Designing a minibinder for an RND efflux pump membrane fusion protein

The target is the RND efflux pump membrane fusion protein barrel-sandwich domain-containing protein from the Microgenomates group.

Target sequence: MGKTSKEQRFKGTLAAETVEVRFAFSGKVVQVAKKPGDRVSRGTLLASLDTKVLQMELDRELSDYERTRADFEIYGIRSKDQQSDLTKYEQTRVQALLNASVKAVELVKYRMDQARLYSPVDGVILTDGGMRAGLFVTPGSYGFEILDRETIHLALEIEWEKTGKFTEGAEVALDIAGKEPMKGTILPLMPHAKKDVCLVRVKPQAPDGLWPGMKGEVLIGSDEKPSV

Starting binder sequence: NSRIDSLRSLMGILKRILEFLADRSERARELLREIEELLEEFEEFIEENPDDPDDPDEIEYFADKLDEIIERYIEIREEER

In silico complex, binder last:
Amino acid sequence: MGKTSKEQRFKGTLAAETVEVRFAFSGKVVQVAKKPGDRVSRGTLLASLDTKVLQMELDRELSDYERTRADFEIYGIRSKDQQSDLTKYEQTRVQALLNASVKAVELVKYRMDQARLYSPVDGVILTDGGMRAGLFVTPGSYGFEILDRETIHLALEIEWEKTGKFTEGAEVALDIAGKEPMKGTILPLMPHAKKDVCLVRVKPQAPDGLWPGMKGEVLIGSDEKPSV
Amino acid sequence: NSRIDSLRSLMGILKRILEFLADRSERARELLREIEELLEEFEEFIEENPDDPDDPDEIEYFADKLDEIIERYIEIREEER
Repeated sequence: MGKTSKEQRFKGTLAAETVEVRFAFSGKVVQVAKKPGDRVSRGTLLASLDTKVLQMELDRELSDYERTRADFEIYGIRSKDQQSDLTKYEQTRVQALLNASVKAVELVKYRMDQARLYSPVDGVILTDGGMRAGLFVTPGSYGFEILDRETIHLALEIEWEKTGKFTEGAEVALDIAGKEPMKGTILPLMPHAKKDVCLVRVKPQAPDGLWPGMKGEVLIGSDEKPSV
Repeated sequence: NSRIDSLRSLMGILKRILEFLADRSERARELLREIEELLEEFEEFIEENPDDPDDPDEIEYFADKLDEIIERYIEIREEER
């Protein structure tokens, strides 16, 4: 039985999740807009591919839409005063062709949108994967890795016998090296690859200036009896 | 898959394309203003006709206006080649 007034300190290291961001298809890079160390927001442009061929395809599909729309209108005029199974079937056919032409335009536009790479998170660029303007990239090569600052937390490896001191949602004191004292909130406990420890994560209240790799401690106050 | 959904999609696509071009071309900037006005008019029509937005005469009006804008866009692209 420990003393009731003594604080217990549990050592941990700051960690955060990272996100890989890659182009969905192959192409030649025209712009790399961000570099390692840059701060980014969700939606910030990271890089872009050459879209000349896709732009030409889009122009062609728009012209084809105009052609299929003209065909649709011609059949509508021709069959205005006719009601037969054949006329009905032909009207259905030209409507389907028109719809297909719209979908073709949409598909090319989607491919063009995928030629621009955006950050999915607020964070910091860790690497650009070696991506440079002029290089040809594939989905399996050259990608950004972004630190997701919303996920920064103090990670502790706690023996299973001691996990009772760490209640999900509880507010605890954090002492992170080189920083002012702050509070943090205990996140759900996680299994660890090591069988004899549990992963305890504590989300800091004031994450500004905190980085993965920094050392810190969770301070747990005096032992208290469990209430009902 | 309605004609309404198709027109909204095409207008949106063309608007976004023209936003990209507007910094480099005065003709594209003028066309951007036209597509923005058309889309605004289209959305007002839909809001004012929630029960029957598929009026063929109104759909053809918007489709005709979109065709005019598409044709001018294609001319701009061909001249920039």

All structures and binding effects here are computed predictions, not measurements.

The first candidate carries p.Tyr73Ile. In the binder's third helix, Tyr73 hydrogen-bonds to the target's Gln55 and Asp59 and rests against Asp59 and Leu62. Does the change make a better or a worse binder?

Prediction: a far worse binder. No reliable bound arrangement emerges. Isoleucine has neither the hydroxyl nor the reach of tyrosine, and both probably matter here.

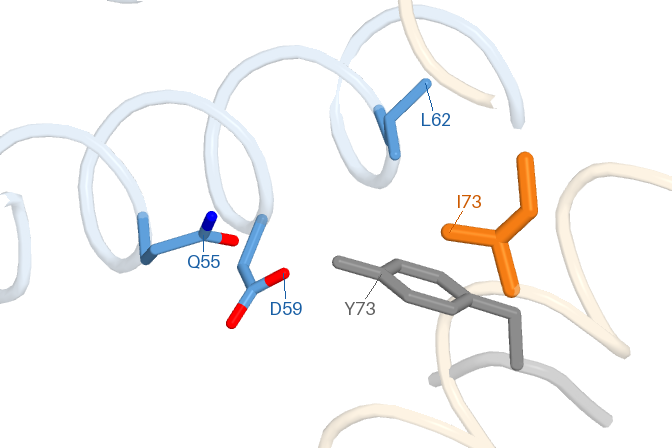
The change p.Tyr73Ile beside target Gln55, Asp59 and Leu62, with the old side chain gray, the new one orange and target residues blue. In every panel, a dashed line is a polar contact in that particular model; only those that persist from model to model count as bonds in the text.

Ile13, in the binder's first helix, lies against the target's Val105, Glu106 and Lys109. Hypothetically, would p.Ile13Asn make binding worse or better?

Prediction: much worse. The binder cannot be placed with confidence. A polar amide is probably a poor cover for valine and the hydrocarbon stems of its charged neighbors.

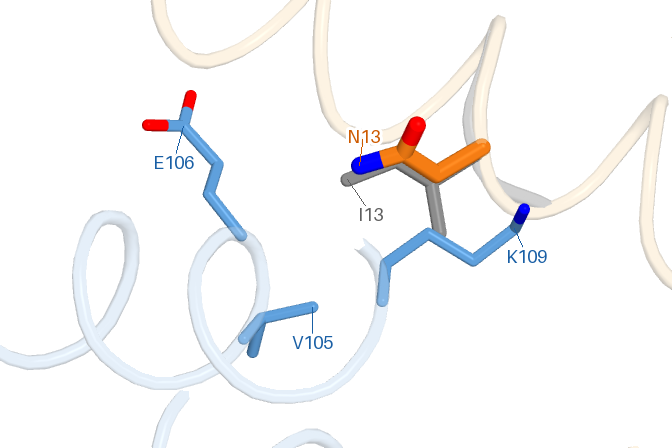
The p.Ile13Asn variant overlaid on the earlier pose, with target Val105, Glu106 and Lys109.

Binder Arg3, in the first helix, touches the target's Leu98 and sits near the similarly charged Arg69. Binder Ala63, in the third, meets Arg69 and hydrogen-bonds to it through the backbone. With p.Arg3Gly and p.Ala63Ser together, would you call the binder stronger or weaker?

Prediction: far weaker, with the docking uncertain. Glycine offers Leu98 no side chain, and both new residues favor helices less, but their effects cannot be separated.

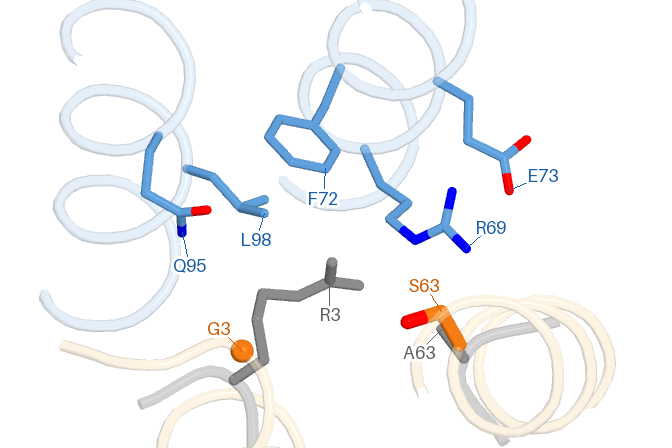
The changes p.Arg3Gly and p.Ala63Ser, with target residues including Arg69 and Leu98.

Asp23, in the binder's first helix, has no lasting contact with the target. What is the verdict on p.Asp23Glu?

Prediction: favorable, with stronger binding. Glu23 also stays clear of the target, so contacts do not explain the gain, though glutamate generally suits helices better than aspartate. This candidate becomes the current lead, and Glu23 carries forward.

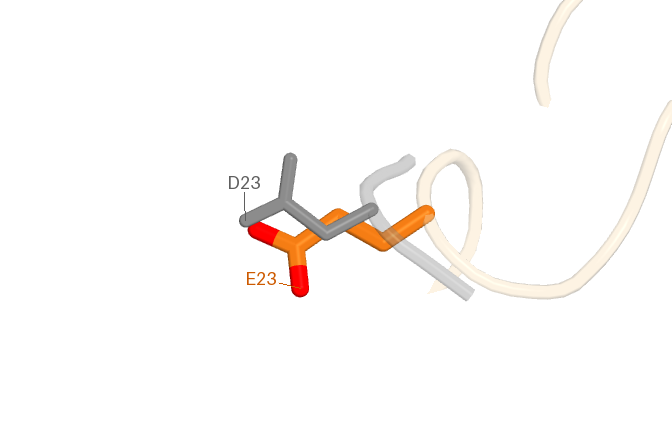
The change p.Asp23Glu, with no target residue near enough to draw.

Leu14, in the same binder helix, likewise makes no consistent contact. Does the p.Leu14Met variant hold the target as well as the current lead?

Prediction: no, far less well. Met14 reaches the target's Leu62, so an added contact is no guarantee of improvement. Perhaps leucine better supports the packing between the binder's own helices.

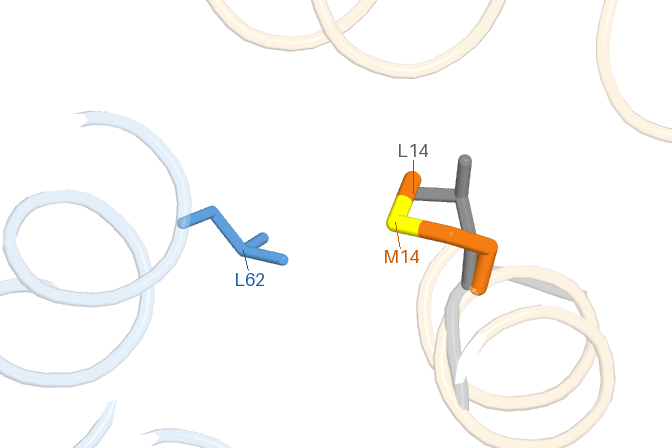
The change p.Leu14Met beside target Leu62.

Ile70, in the binder's third helix, nestles against the target's Leu62, Tyr65 and Glu66. Can you judge whether p.Ile70Tyr makes a better or a worse binder?

Prediction: a worse binder. The binder sits differently, with Tyr70 touching Tyr65, Glu66 and Arg69 and hydrogen-bonding to Glu66, but leaving Leu62. The ring may be too bulky for the original fit.

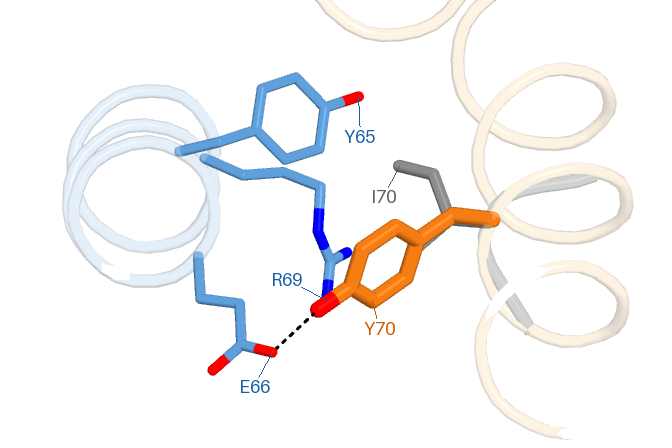
The change p.Ile70Tyr with target Tyr65, Glu66 and Arg69, the old binder overlaid on the new pose.

In the current lead, Ala63 only grazes the target's Arg69, while Ile70 keeps its place by Leu62, Tyr65 and Glu66. Would p.Ala63Glu with p.Ile70Lys make binding worse or better?

Prediction: much worse. No convincing complex forms, although each new charge has an opposite one nearby. Losing the compact hydrophobic residue at position 70 is a plausible cause, but Glu63 may contribute.

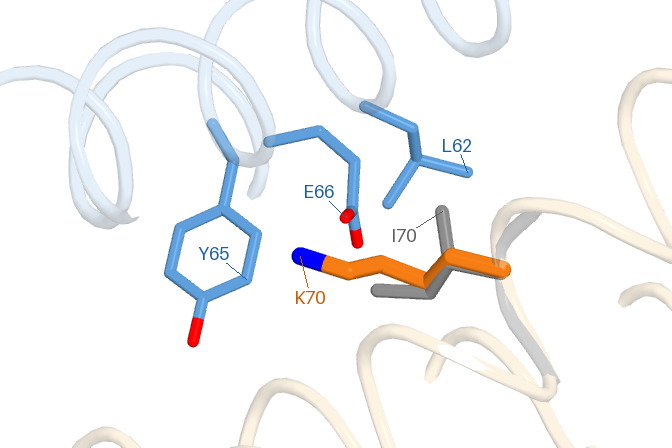
The change p.Ile70Lys overlaid on the earlier pose, with target Leu62, Tyr65 and Glu66.

The current lead's Arg3 lies near the target's Arg69, with no steady hold on Leu98. If p.Arg3Lys were made, would the binder be stronger or weaker?

Prediction: far weaker, without a dependable pose. Lysine retains the positive charge near Arg69, but the contacts do not explain why so mild a substitution costs so much.

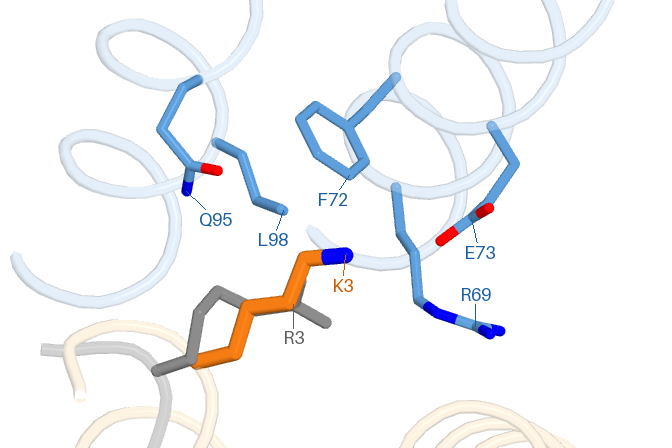
The change p.Arg3Lys, with target residues including Arg69, Phe72 and Leu98.

In the binder's first helix, Ser2 brushes the target's Asn99, and Leu10 fits against Tyr65, Val102 and Val105. What is the verdict on p.Ser2Ala with p.Leu10Ala?

Prediction: strongly unfavorable. The binder finds no clear seat. Alanine at position 10 would leave a hydrophobic patch poorly filled, the likelier cause, though neither change is tested alone.

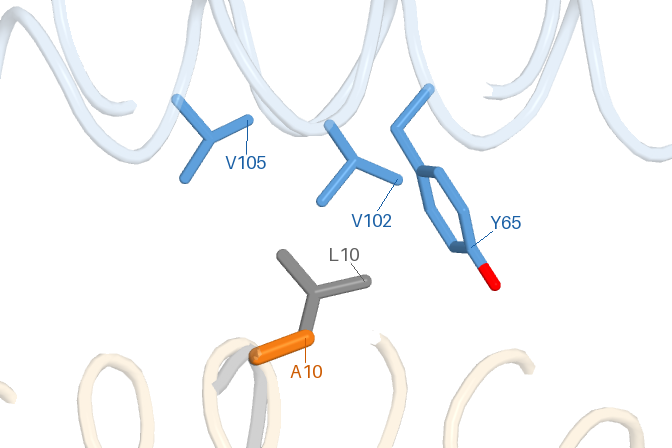
The change p.Leu10Ala overlaid on the earlier pose, with target Tyr65, Val102 and Val105.

Ser6, a turn earlier than binder Leu10, sits against the target's Val102. Does the p.Ser6Glu variant hold on as well as before?

Prediction: no, far less well, and its placement is uncertain. A longer, charged side chain probably fits badly so close to a nonpolar valine.

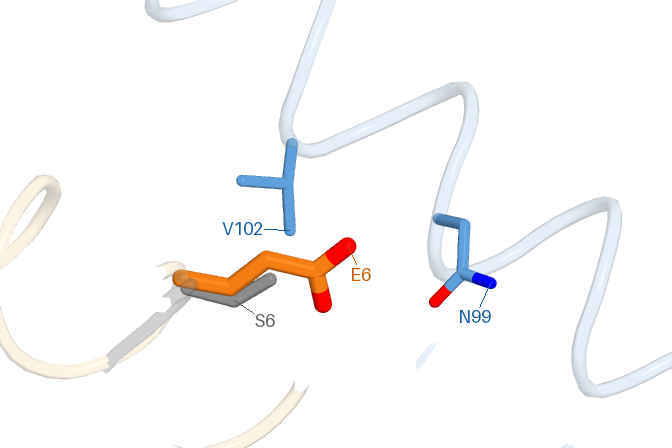
The p.Ser6Glu variant overlaid on the earlier pose, with target Asn99 and Val102.

Binder Arg3 shares its charge with the nearby target Arg69. Glu60, in the binder's third helix, forms a salt bridge with that arginine but lies close to the target's negative Glu73. Do p.Arg3Ile and p.Glu60Phe make a better or a worse binder?

Prediction: a far worse binder. Ile3 meets Leu98, and Phe60 lies against Phe72 and Glu73. The binder's Asn1 backbone and Ser6 gain hydrogen bonds to Asn99, and its Ile17 reaches Lys109. However, binder Tyr73 no longer presses against Asp59, and Ile74 loses the target's Ser63. These losses and the missing salt bridge may outweigh the gains, but neither change can be singled out.

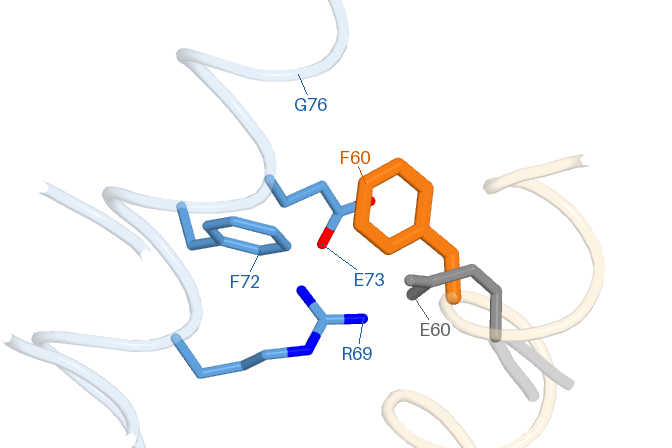
The change p.Glu60Phe with target Arg69, Phe72, Glu73 and Gly76.

The current lead still has Arg3 beside the target's positive Arg69. Hypothetically, would p.Arg3Phe make binding worse or better?

Prediction: better. Phe3 settles against Leu98, although binder Asp64 now lies near the target's similarly charged Glu73. The ring probably helps by covering a hydrophobic spot while removing repulsion. Those features may not suffice in every setting, since isoleucine also reached Leu98 in a candidate that fared poorly. This becomes the current lead, carrying Phe3 and Glu23.

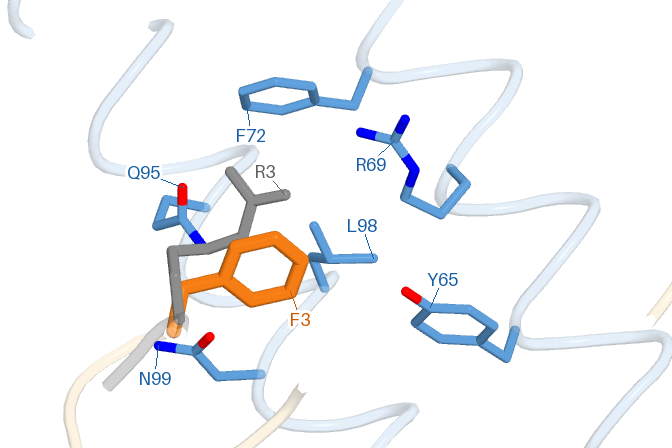
The change p.Arg3Phe, with target residues including Tyr65, Arg69, Phe72 and Leu98.

Binder Leu10 covers the target's Tyr65, Val102 and Val105, whereas Ala28, in the second helix, has no regular target contact. With p.Leu10Arg and p.Ala28Gly, would you expect a stronger or a weaker binder?

Prediction: far weaker. No trustworthy pose is found. Arginine would bring charge into a hydrophobic patch, and glycine could loosen the second helix, so either may be responsible.

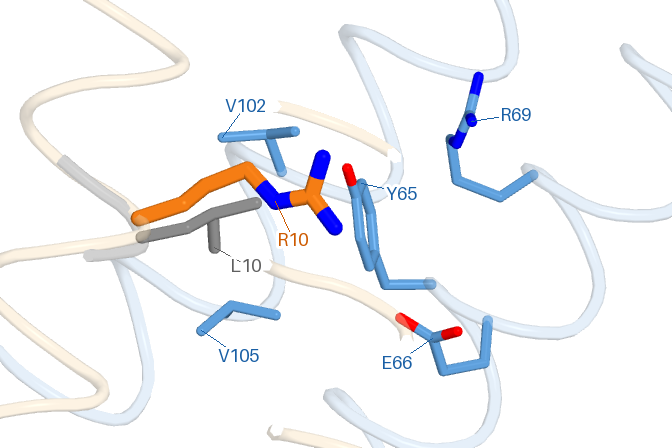
The change p.Leu10Arg overlaid on the earlier pose, with target residues including Tyr65, Val102 and Val105.

Glu26, early in the binder's second helix, does not engage the target consistently. What is the verdict on p.Glu26Pro?

Prediction: indifferent, with no real change. Pro26 does not engage it either, and proline is often tolerated near the start of a helix. The current lead keeps Glu26.

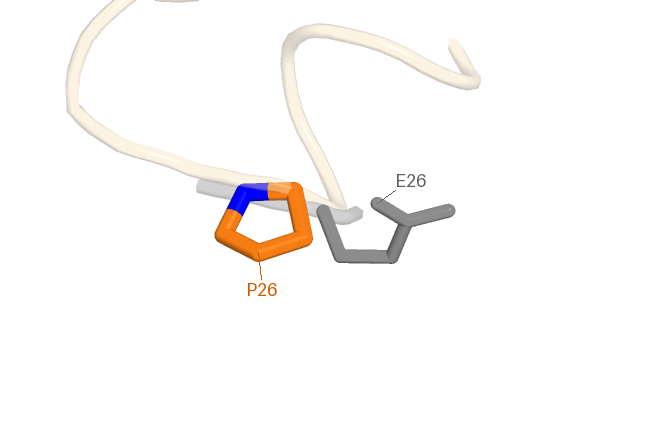
The change p.Glu26Pro, with no target residue near enough to draw.

Binder Leu10 remains against the target's Tyr65, Val102 and Val105, and Ala63 just skims Arg69. Does a variant with p.Leu10Tyr and p.Ala63Glu hold on as well as before?

Prediction: no, far less well, with no settled binding position. Tyrosine may overfill the space that leucine occupies. Yet Glu63 has now appeared twice in poor candidates, so it could also be the cause.

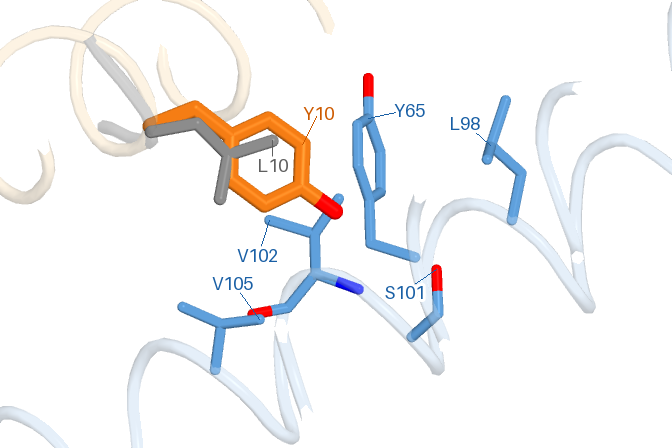
The change p.Leu10Tyr overlaid on the earlier pose, with target residues including Tyr65, Val102 and Val105.

In the binder's first helix, Arg16 lies near the target's equally positive Lys109. Phe20, which touched the target's Arg116 in the starting design, has no stable contact in the current lead. Do p.Arg16Asp and p.Phe20Glu make a better or a worse binder?

Prediction: a better binder. Asp16 rests against Lys109 and forms a salt bridge with it, while Glu20 forms one with Arg116 on a target strand. Matching this positive region with acids probably explains the gain, though the credit belongs to the pair. Both changes are kept.

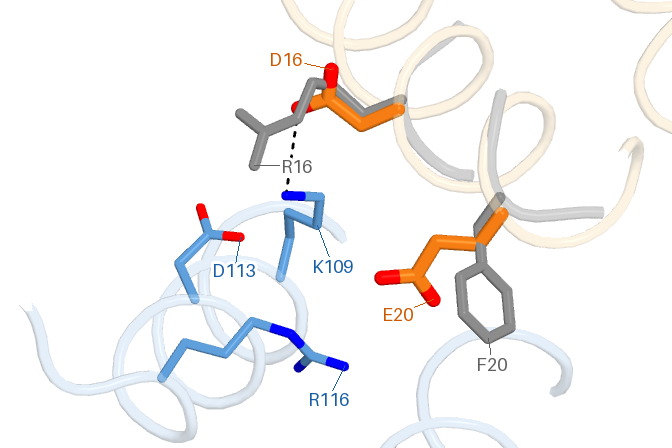
The changes p.Arg16Asp and p.Phe20Glu with target Lys109, Asp113 and Arg116.

That candidate is the best overall. It carries p.Arg3Phe, p.Arg16Asp, p.Phe20Glu and p.Asp23Glu, has a confidently modelled interface, and is predicted to bind far better than the starting design.

Final binder sequence: NSFIDSLRSLMGILKDILEELAERSERARELLREIEELLEEFEEFIEENPDDPDDPDEIEYFADKLDEIIERYIEIREEER

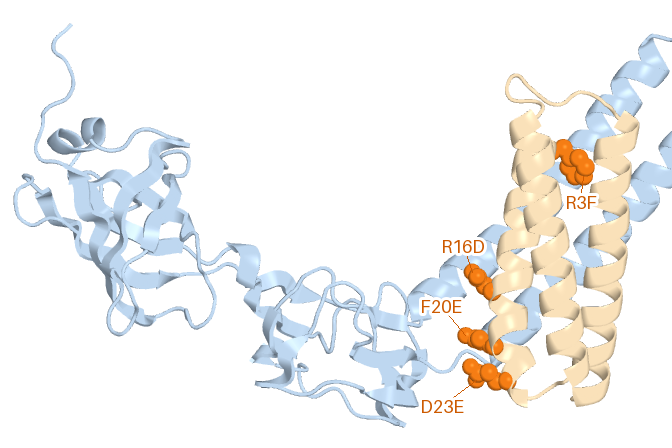
The final complex, with the target pale blue, the binder pale orange and side chains that differ from the start as orange spheres.

The predictions favor a binder whose first and third helices lay closely fitting hydrophobic side chains along the target's helices. Binder Leu10 covers Tyr65, Val102 and Val105, Ile13 lies over Val105, and Ile70 meets Leu62 and Tyr65. Binder Leu14 and Ile17 extend this surface to Leu62 and Leu58, with Leu14 making its contact in the final model. Position 3 favors phenylalanine against Leu98, position 6 a small residue such as serine against Val102, and position 73 a tyrosine that hydrogen-bonds to Gln55 and Asp59.

Around this core, the predictions favor complementary charges. Acids at binder positions 16 and 20 pair with the target's Lys109 and Arg116, and glutamate is preferred to aspartate at position 23, away from the interface. The final model also keeps binder Glu60, Asp64 and Asp67 paired with Arg69, and binder Arg77 with Asp59, though these pairings are not tested in isolation.

The predictions argue against polar residues at binder position 13, glutamate at 6, methionine at 14, lysine at 3, a bulky ring at 70 and replacing Tyr73 with isoleucine. Shrinking, enlarging or charging Leu10, charging Ile70, and replacing Glu60 or Ala63 also look risky, although that evidence comes only from paired changes.